# Design review: a minibinder against a putative ovule protein

A tryptophan stands out on the target, a putative ovule protein from Solanaceae, in a mostly helical site where nonpolar side chains mix with a few polar and charged ones. The starting binder, 63 residues long, lays two helices across this site.

Target sequence: MANDNVTVAVAAPTRTAVPPAEKPGKFSGVNFKGWQQRVFFWLTTLGLQKFTNEVTPVPSAEMPDREKFMIIEAWKQADFLCKGYILSALEDDLYNVYSAMTTSKELWDALEKKYKTEDACLKKFVVAKFLDYKMSDSKTVGSQVQELQLIFHDLIAEDMVVNEAFQVAAMIEKLPPSWNDFKNYLKHKRKK

Starting binder: MSARAERLMREMFALIRVLLPYGAPEYVRLLIEYMRRVIRRARRDDGDDGDDDDERRRRRRRR

Predicted structure:
């Protein structure tokens, strides 16, 4: 019968039996936004993403007590699974801090509140590191360019656009005082 | 060429090697042009023929 085929396809848990997407790497405190996006996508492939934003249901007061209990318990079981997946994507020290959260939404919001501010502070810190870096005539230019290249890698790791033209111009601008004649030579050169 | 000038030339070549992978040939060319100007300026300072004038003056005094 056609209804049996449709019913089996709709009711079967095999929709959730598709091999799960590759598990995201564990969050260590770096690039929270990127980690959060990868975890949200992973939860979406598992059909659990709604629990990051869903509160415990409050059934109608007119509903029989047995129905209220079943709705809340079914929700709690799905939420517990979602929470478990989020926790499993945390490094062990963070897992220990957040394992006591009651719901996936509480866990998700607590992580976002904590690390959204720290992510912005880290970006500001790396930008300050770049702006404050100064080359000295007491060291070779080659070694100091290598130091500056590490700072560029830090900026790129914080999802900032640091293209090659910017890097080259920054290297030239940061050359130490013994290069001032060369930097002045560049200023006087006409475009052709 | 002085030891100081030789260190500067080595530092300029080191910078060129760093810049080549960045696809910035204009800066590399300008750096090479500047190196040539430094060498020419050093040659004018060394190539002054005050020693020839001093040698001619010493020869006149001996005669």
């Amino acid at each position: 019968m056609a209804n049996d085929n449709v019913t089996v396809a709709v009711a079967a848990p095999t929709r959730t039996a598709v091999p799960p997407a590759e598990k995201p790497g564990k969050f260590s405190g770096v690039n929270f936004k990127g980690w959060q996006q990868r975890v949200f996508f992973w939860l979406t492939t598992l059909g659990l993403q709604k629990f990051t934003n869903e509160v415990t249901p409050v059934p109608s007061a007119e509903m029989p007590d047995r129905e209220k209990f079943m709705i809340i318990e079914a929700w709690k079981q799905a939420d517990f699974l979602c929470k478990g997946y989020i926790l499993s994507a945390l490094e062990d020290d963070l897992y220990n801090v957040y394992s006591a959260m009651t719901t996936s939404k509480e866990l998700w919001d607590a992580l976002e509140k904590k690390y959204k501010t720290e992510d912005a502070c880290l970006k500001k810190f790396v930008v300050a590191k770049f702006l404050d870096y100064k080359m000295s005539d007491s060291k070779t230019v080659g070694s100091q360019v290598q130091e500056l290249q590490l700072i560029f890698h830090d900026l790129i790791a914080e999802d900032m656009v640091v293209n090659e033209a910017f890097q080259v111009a920054a290297m030239i601008e940061k050359l130490p005082p013994s290069w001032n004649d060369f930097k002045n030579y560049l200023k006087h050169k006409r475009k052709k | 060429m002085s030891a100081r000038a030789e260190r500067l030339m080595r530092e300029m070549f080191a910078l060129i090697r760093v810049l080549l992978p960045y696809g910035a040939p204009e800066y590399v060319r300008l750096l090479i042009e500047y190196m040539r100007r430094v060498i020419r300026r050093a040659r004018r300072d060394d190539g002054d023929d005050g020693d020839d004038d001093d040698e001619r003056r010493r020869r006149r005094r001996r005669r």

Every complex described here is a computed model, and every binding outcome is a prediction drawn from such models rather than a measurement. Each design is built on the template, meaning the best binder so far, and compared with it. All changes are to the binder.

## L to I at position 8, L to R at position 19

Once these changes are in the sequence, predicted affinity is far lower. In the template's first helix, L8 grazes target W179 and L19 rests against target V168. The variant has no reliable placement, so its contacts are unknown. A charge beside nonpolar V168 is a plausible cause, though the changes are not tested separately.

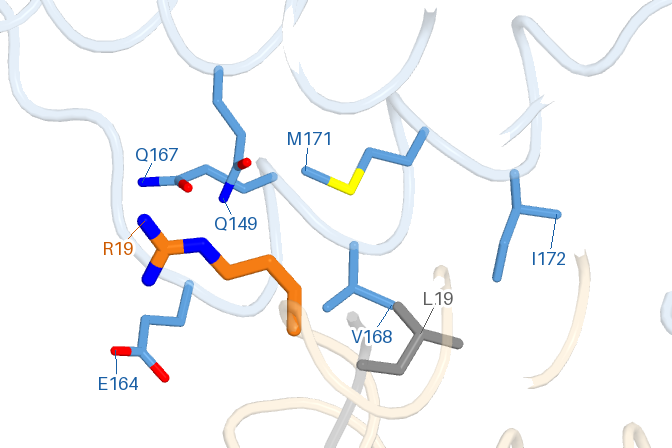
L to R at position 19, with the old side chain gray, the new one orange, and target residues including V168 and M171 blue. Dashes in these pictures mark polar contacts in a single prediction; the description keeps to bonds found in a majority of the models.

## A to V at position 14, L to F at position 15

With this pair, the binder is predicted to rank far above the template. L15 contacts target L175 and W179, whereas F15 keeps both and reaches V141, V145, M171 and I172. Position 14 goes from no steady contact to brushing target G142. The phenyl ring probably fills a hydrophobic pocket more completely, although its effect is not isolated. This design becomes the template.

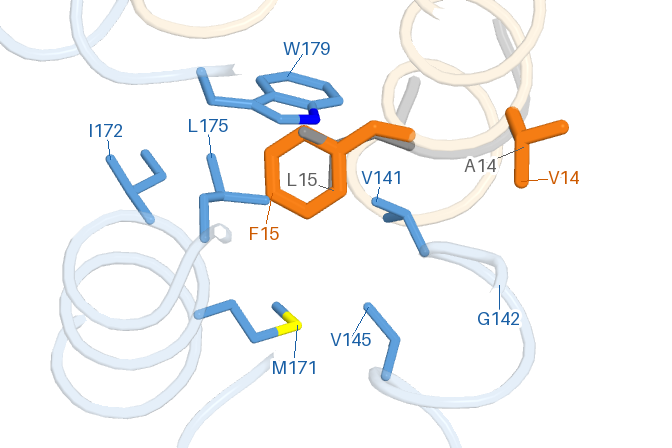
L to F at position 15 and A to V at position 14, with target V141, G142, V145, M171, I172, L175 and W179.

## E to Q at position 11, E to R at position 33

The modelled complex bearing these changes is about as tight as the template's. Q11, like E11, lies against target T140 and V141 and hydrogen-bonds to the V141 backbone, which suggests the charge is dispensable. R33 loses the hydrogen bond to target Y185 and brings a positive charge near target K189. Added contacts, binder V14 with target V141 and binder L30 with target Y185, may compensate. Neither change is kept.

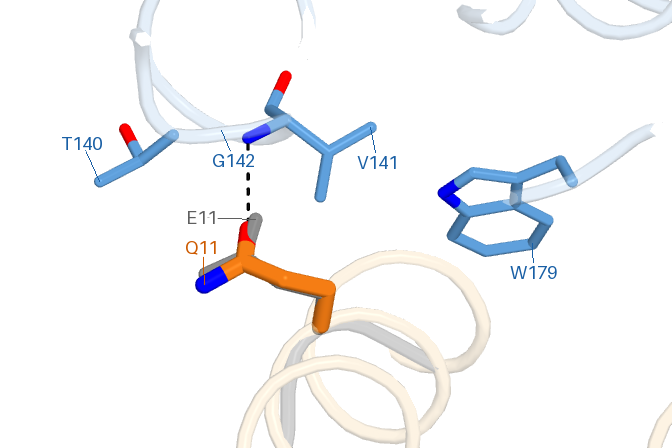
E to Q at position 11, with target T140, V141, G142 and W179.

## R to Y at position 7, V to T at position 14

Of the template and this variant, neither is predicted to be the better binder. R7 has no steady partner, and Y7 only skims target K139 and T140. T14 settles against target V141, where V14 merely brushes G142, but binder F15 loses its own V141 contact. These small shifts may cancel, and the template stays.

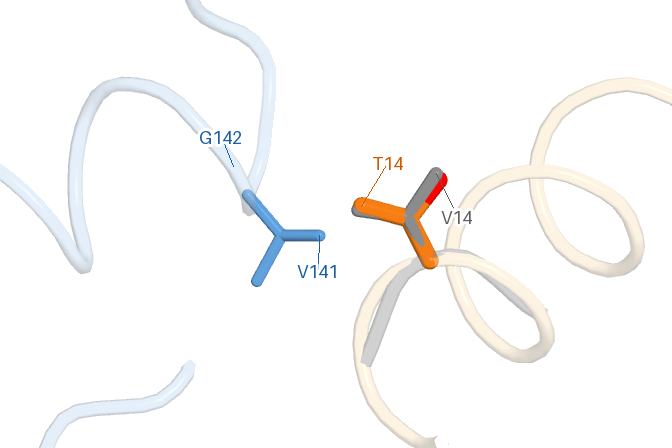
V to T at position 14, with target V141 and G142.

## L to W at position 8, F to M at position 15

With the template as the baseline, these changes sharply lower predicted affinity. W8 retains leucine's contact with target W179 and adds S178. M15 holds target V141, L175 and W179 but gives up V145, M171 and I172. Flexible methionine seems a poor substitute for a broad ring, though the bulk of W8 may also cost something. Both are dropped.

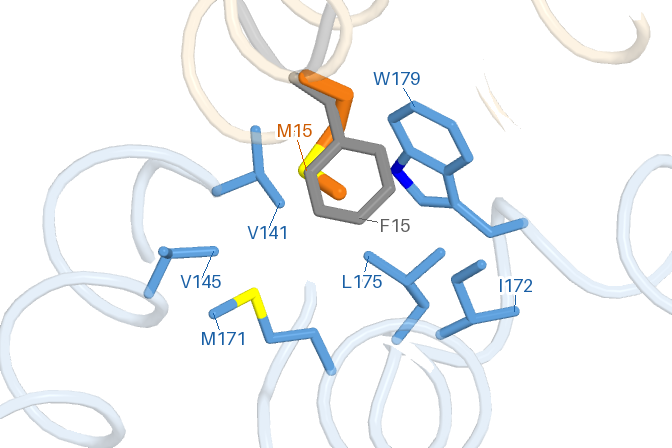
F to M at position 15, with target V141, V145, M171, I172, L175 and W179.

## R to F at position 7, F to I at position 15

For this variant, computed affinity is far below the template's. No dependable complex emerges to compare contacts with. Since R7 makes no steady contact and position 7 accepts tyrosine in an earlier design, suspicion falls on I15, whose short, branched side chain probably cannot span the pocket from target V145 to W179.

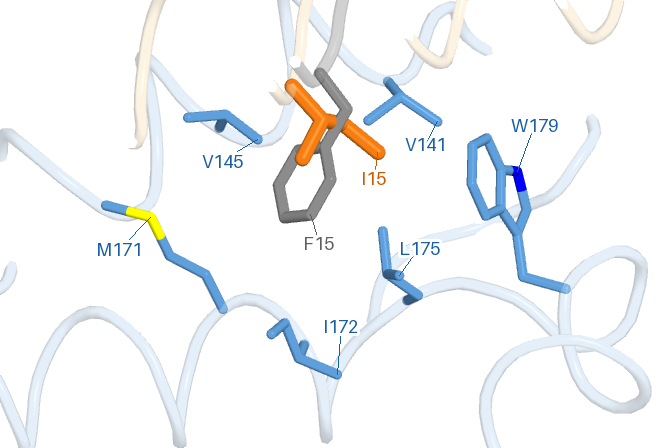
F to I at position 15, with target residues including V145, M171 and W179.

## E to Y at position 11, Y to M at position 27

Once both changes are made, expected affinity is much lower. In the template, E11 hydrogen-bonds to the backbone of target V141, while Y27, on the second helix, covers target V168, I172 and L186. The variant cannot be positioned with confidence. Losing either the hydrogen bond or the ring's coverage could be responsible.

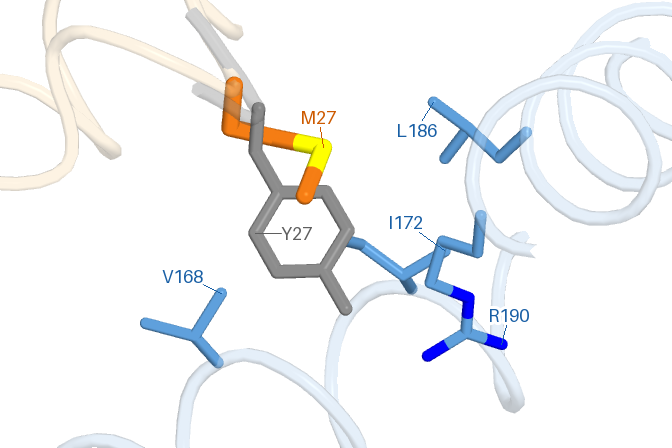
Y to M at position 27, with target V168, I172, L186 and R190.

## M to F at position 12, Y to E at position 27

With these changes, the binder is predicted to rank far below the template. F12 meets target W179 just as M12 does. E27 still touches target V168 and I172 but no longer reaches L186. The likelier culprit is the carboxylate, which is costly to strip of water against a nonpolar surface, but F12 cannot be excluded.

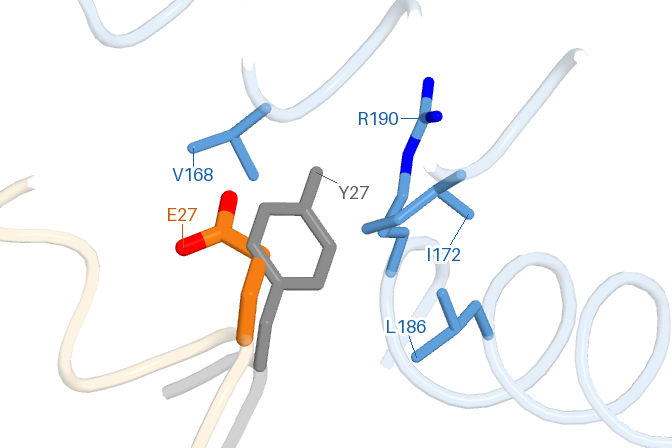
Y to E at position 27, with target V168, I172, L186 and R190.

## F to Y at position 15, L to Q at position 19

The complex with this variant is predicted to be much looser than with the template. Its geometry is too uncertain to read. Both changes add polarity at hydrophobic contacts: a hydroxyl on the ring that occupies the pocket, and an amide where L19 meets target V168. Either group might be buried without a hydrogen-bond partner.

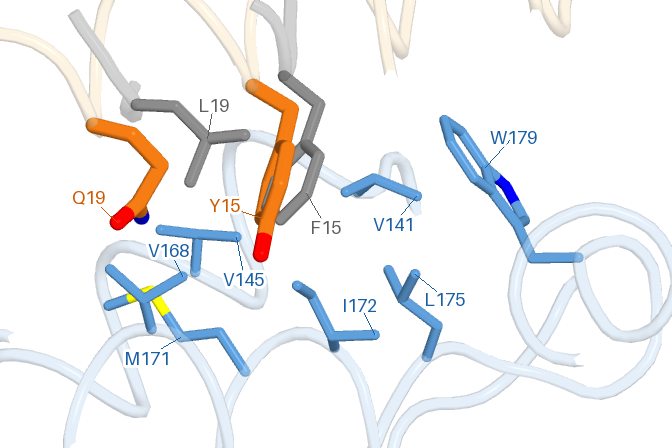
F to Y at position 15 and L to Q at position 19, with target residues including V145, V168, M171 and W179.

## L to I at position 30, R to Y at position 37

Between this design and the template, the prediction favors neither. I30 keeps leucine's contacts with target L186 and K189 and adds Y185. Meanwhile, target Y185 loses its contact with binder position 37 and its hydrogen bond from binder E33. Those interactions appear either minor or replaceable. The template is retained.

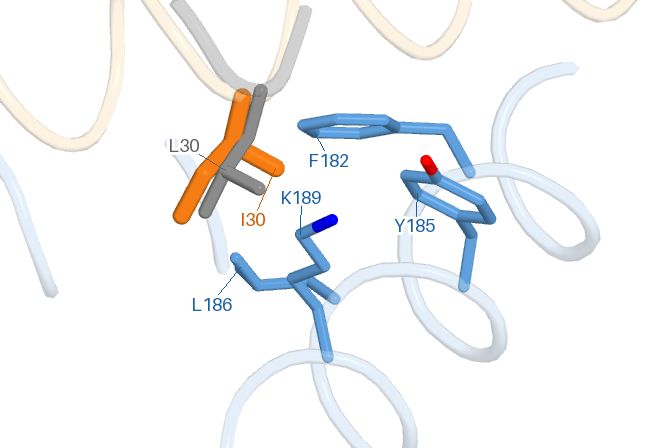
L to I at position 30, with target F182, Y185, L186 and K189.

## L to V at position 30, L to M at position 31

Taking the template as the baseline, this pair leaves predicted affinity about level. V30 adds target Y185 to its L186 and K189 contacts. M31 keeps target F182 and reaches W179, and binder M12 also gains F182. The extra contacts bring no evident benefit, and neither change is carried forward.

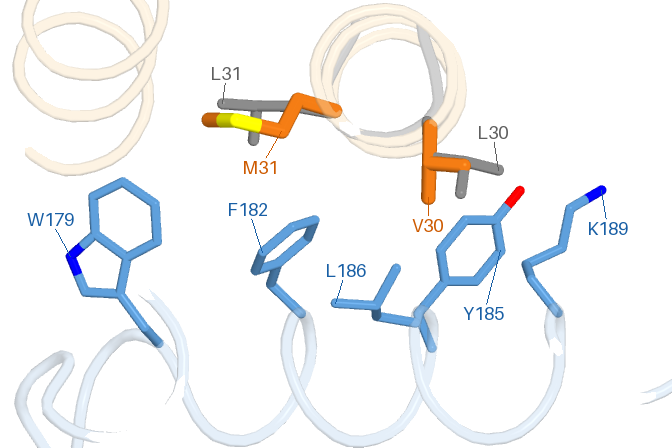
L to V at position 30 and L to M at position 31, with target W179, F182, Y185, L186 and K189.

## Y to G at position 22, A to L at position 24

This variant's predicted affinity is far lower than the template's. Y22 hydrogen-bonds to target Q149 and Q167 and lies against E164, Q167, V168 and M171, while loop residue A24 touches target V168. The variant yields no trustworthy arrangement. Glycine removes the entire tyrosine side chain and may loosen the helix, a likely explanation, although L24 could also crowd the loop.

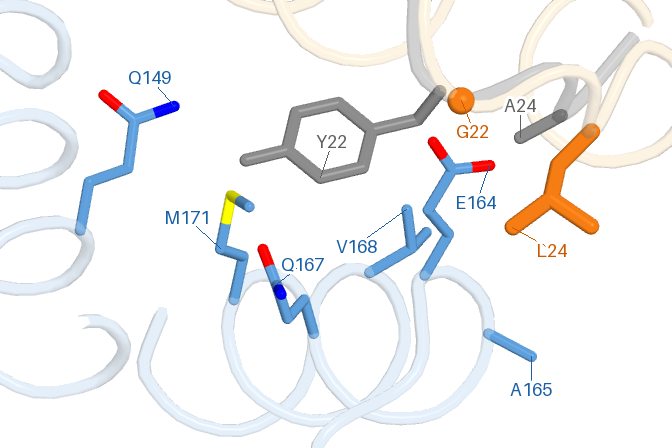
Y to G at position 22 and A to L at position 24, with target residues including Q149, Q167 and V168.

## V to L at position 14, A to V at position 24

Once these changes are in place, modelled affinity is essentially unchanged. L14 loses valine's faint touch on target G142, and V24 meets target V168 as alanine does. A little more bulk seems to offer nothing at either position, so the template stands.

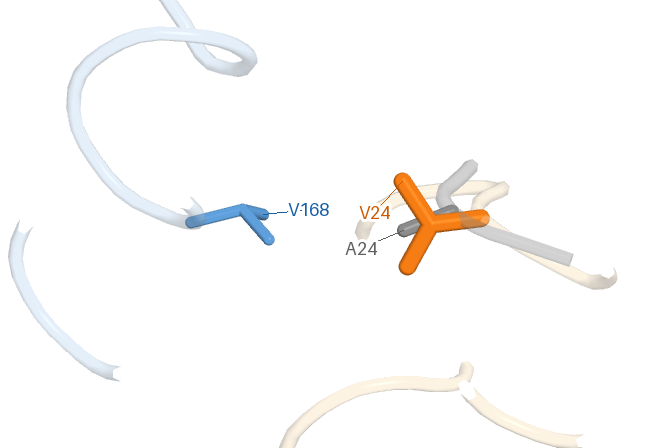
A to V at position 24, with target V168.

## P to R at position 25, Y to F at position 34

With this pair, the binder is predicted to rank above the template. Neither P25 nor R25 steadily contacts the target, and F34 meets target D181, F182 and Y185 just as Y34 does. Binder L30 gains target Y185, but that also happens in a neutral design, so contacts do not explain the improvement. Replacing proline may alter the start of the second helix, or removing the hydroxyl may ease burial of the ring. Both changes enter the template.

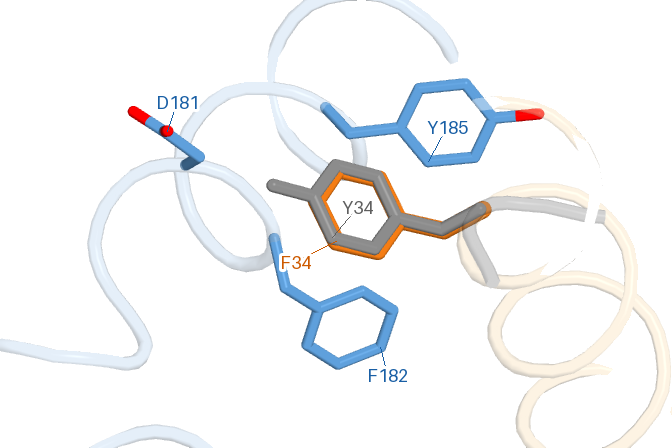
Y to F at position 34, with target D181, F182 and Y185.

## V to I at position 18, L to D at position 30

The complex bearing these changes is expected to be about as tight as the new template's. I18 keeps target V145 but loses M171. D30 loses target Y185, stays against L186 and K189, and forms a salt bridge with that lysine. Binder E11 and V14 both gain packing against target V141. The gains may offset the losses, and neither change is adopted.

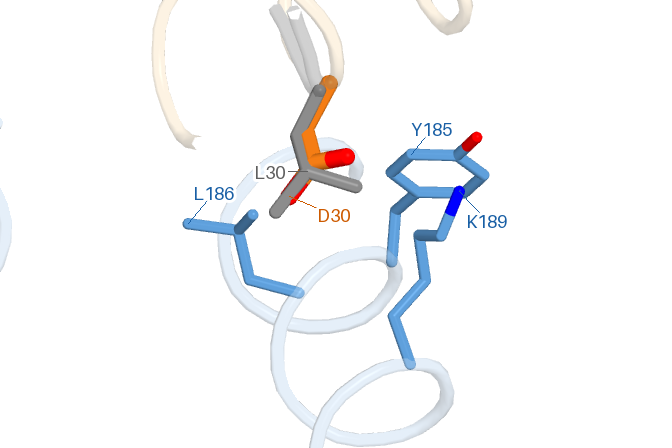
L to D at position 30, with target Y185, L186 and K189.

## The resulting binder

The best design carries A to V at position 14, L to F at position 15, P to R at position 25 and Y to F at position 34. It is predicted to bind far better than the starting binder, and its interface is modelled with confidence.

Final binder: MSARAERLMREMFVFIRVLLPYGAREYVRLLIEFMRRVIRRARRDDGDDGDDDDERRRRRRRR

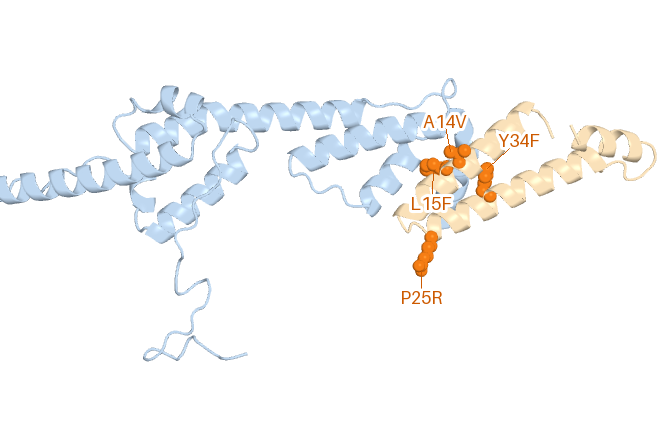
The whole final complex, with the target pale blue, the binder pale orange, and side chains that differ from the start as orange spheres.

## What this target wants

The predictions favor phenylalanine at binder position 15, in the pocket formed by target V141, V145, M171, I172, L175 and W179. Designs with leucine, methionine, isoleucine or tyrosine there all fare much worse. The predictions also favor keeping nonpolar L19 against target V168, Y22 hydrogen-bonded to target Q149 and Q167, and aromatic Y27 across target V168, I172 and L186. Binder F34, beside target F182 and Y185, is favored together with R25.

Position 11 accepts glutamate or glutamine, both able to hydrogen-bond to the target backbone. Position 14 is permissive, as is position 30, which even takes a negative charge beside target K189.

The changes to avoid are those that add charge or polarity at positions 15, 19 and 27, or remove the rings at 15, 22 and 27. Because every design alters two residues together, these single-position preferences remain inferences.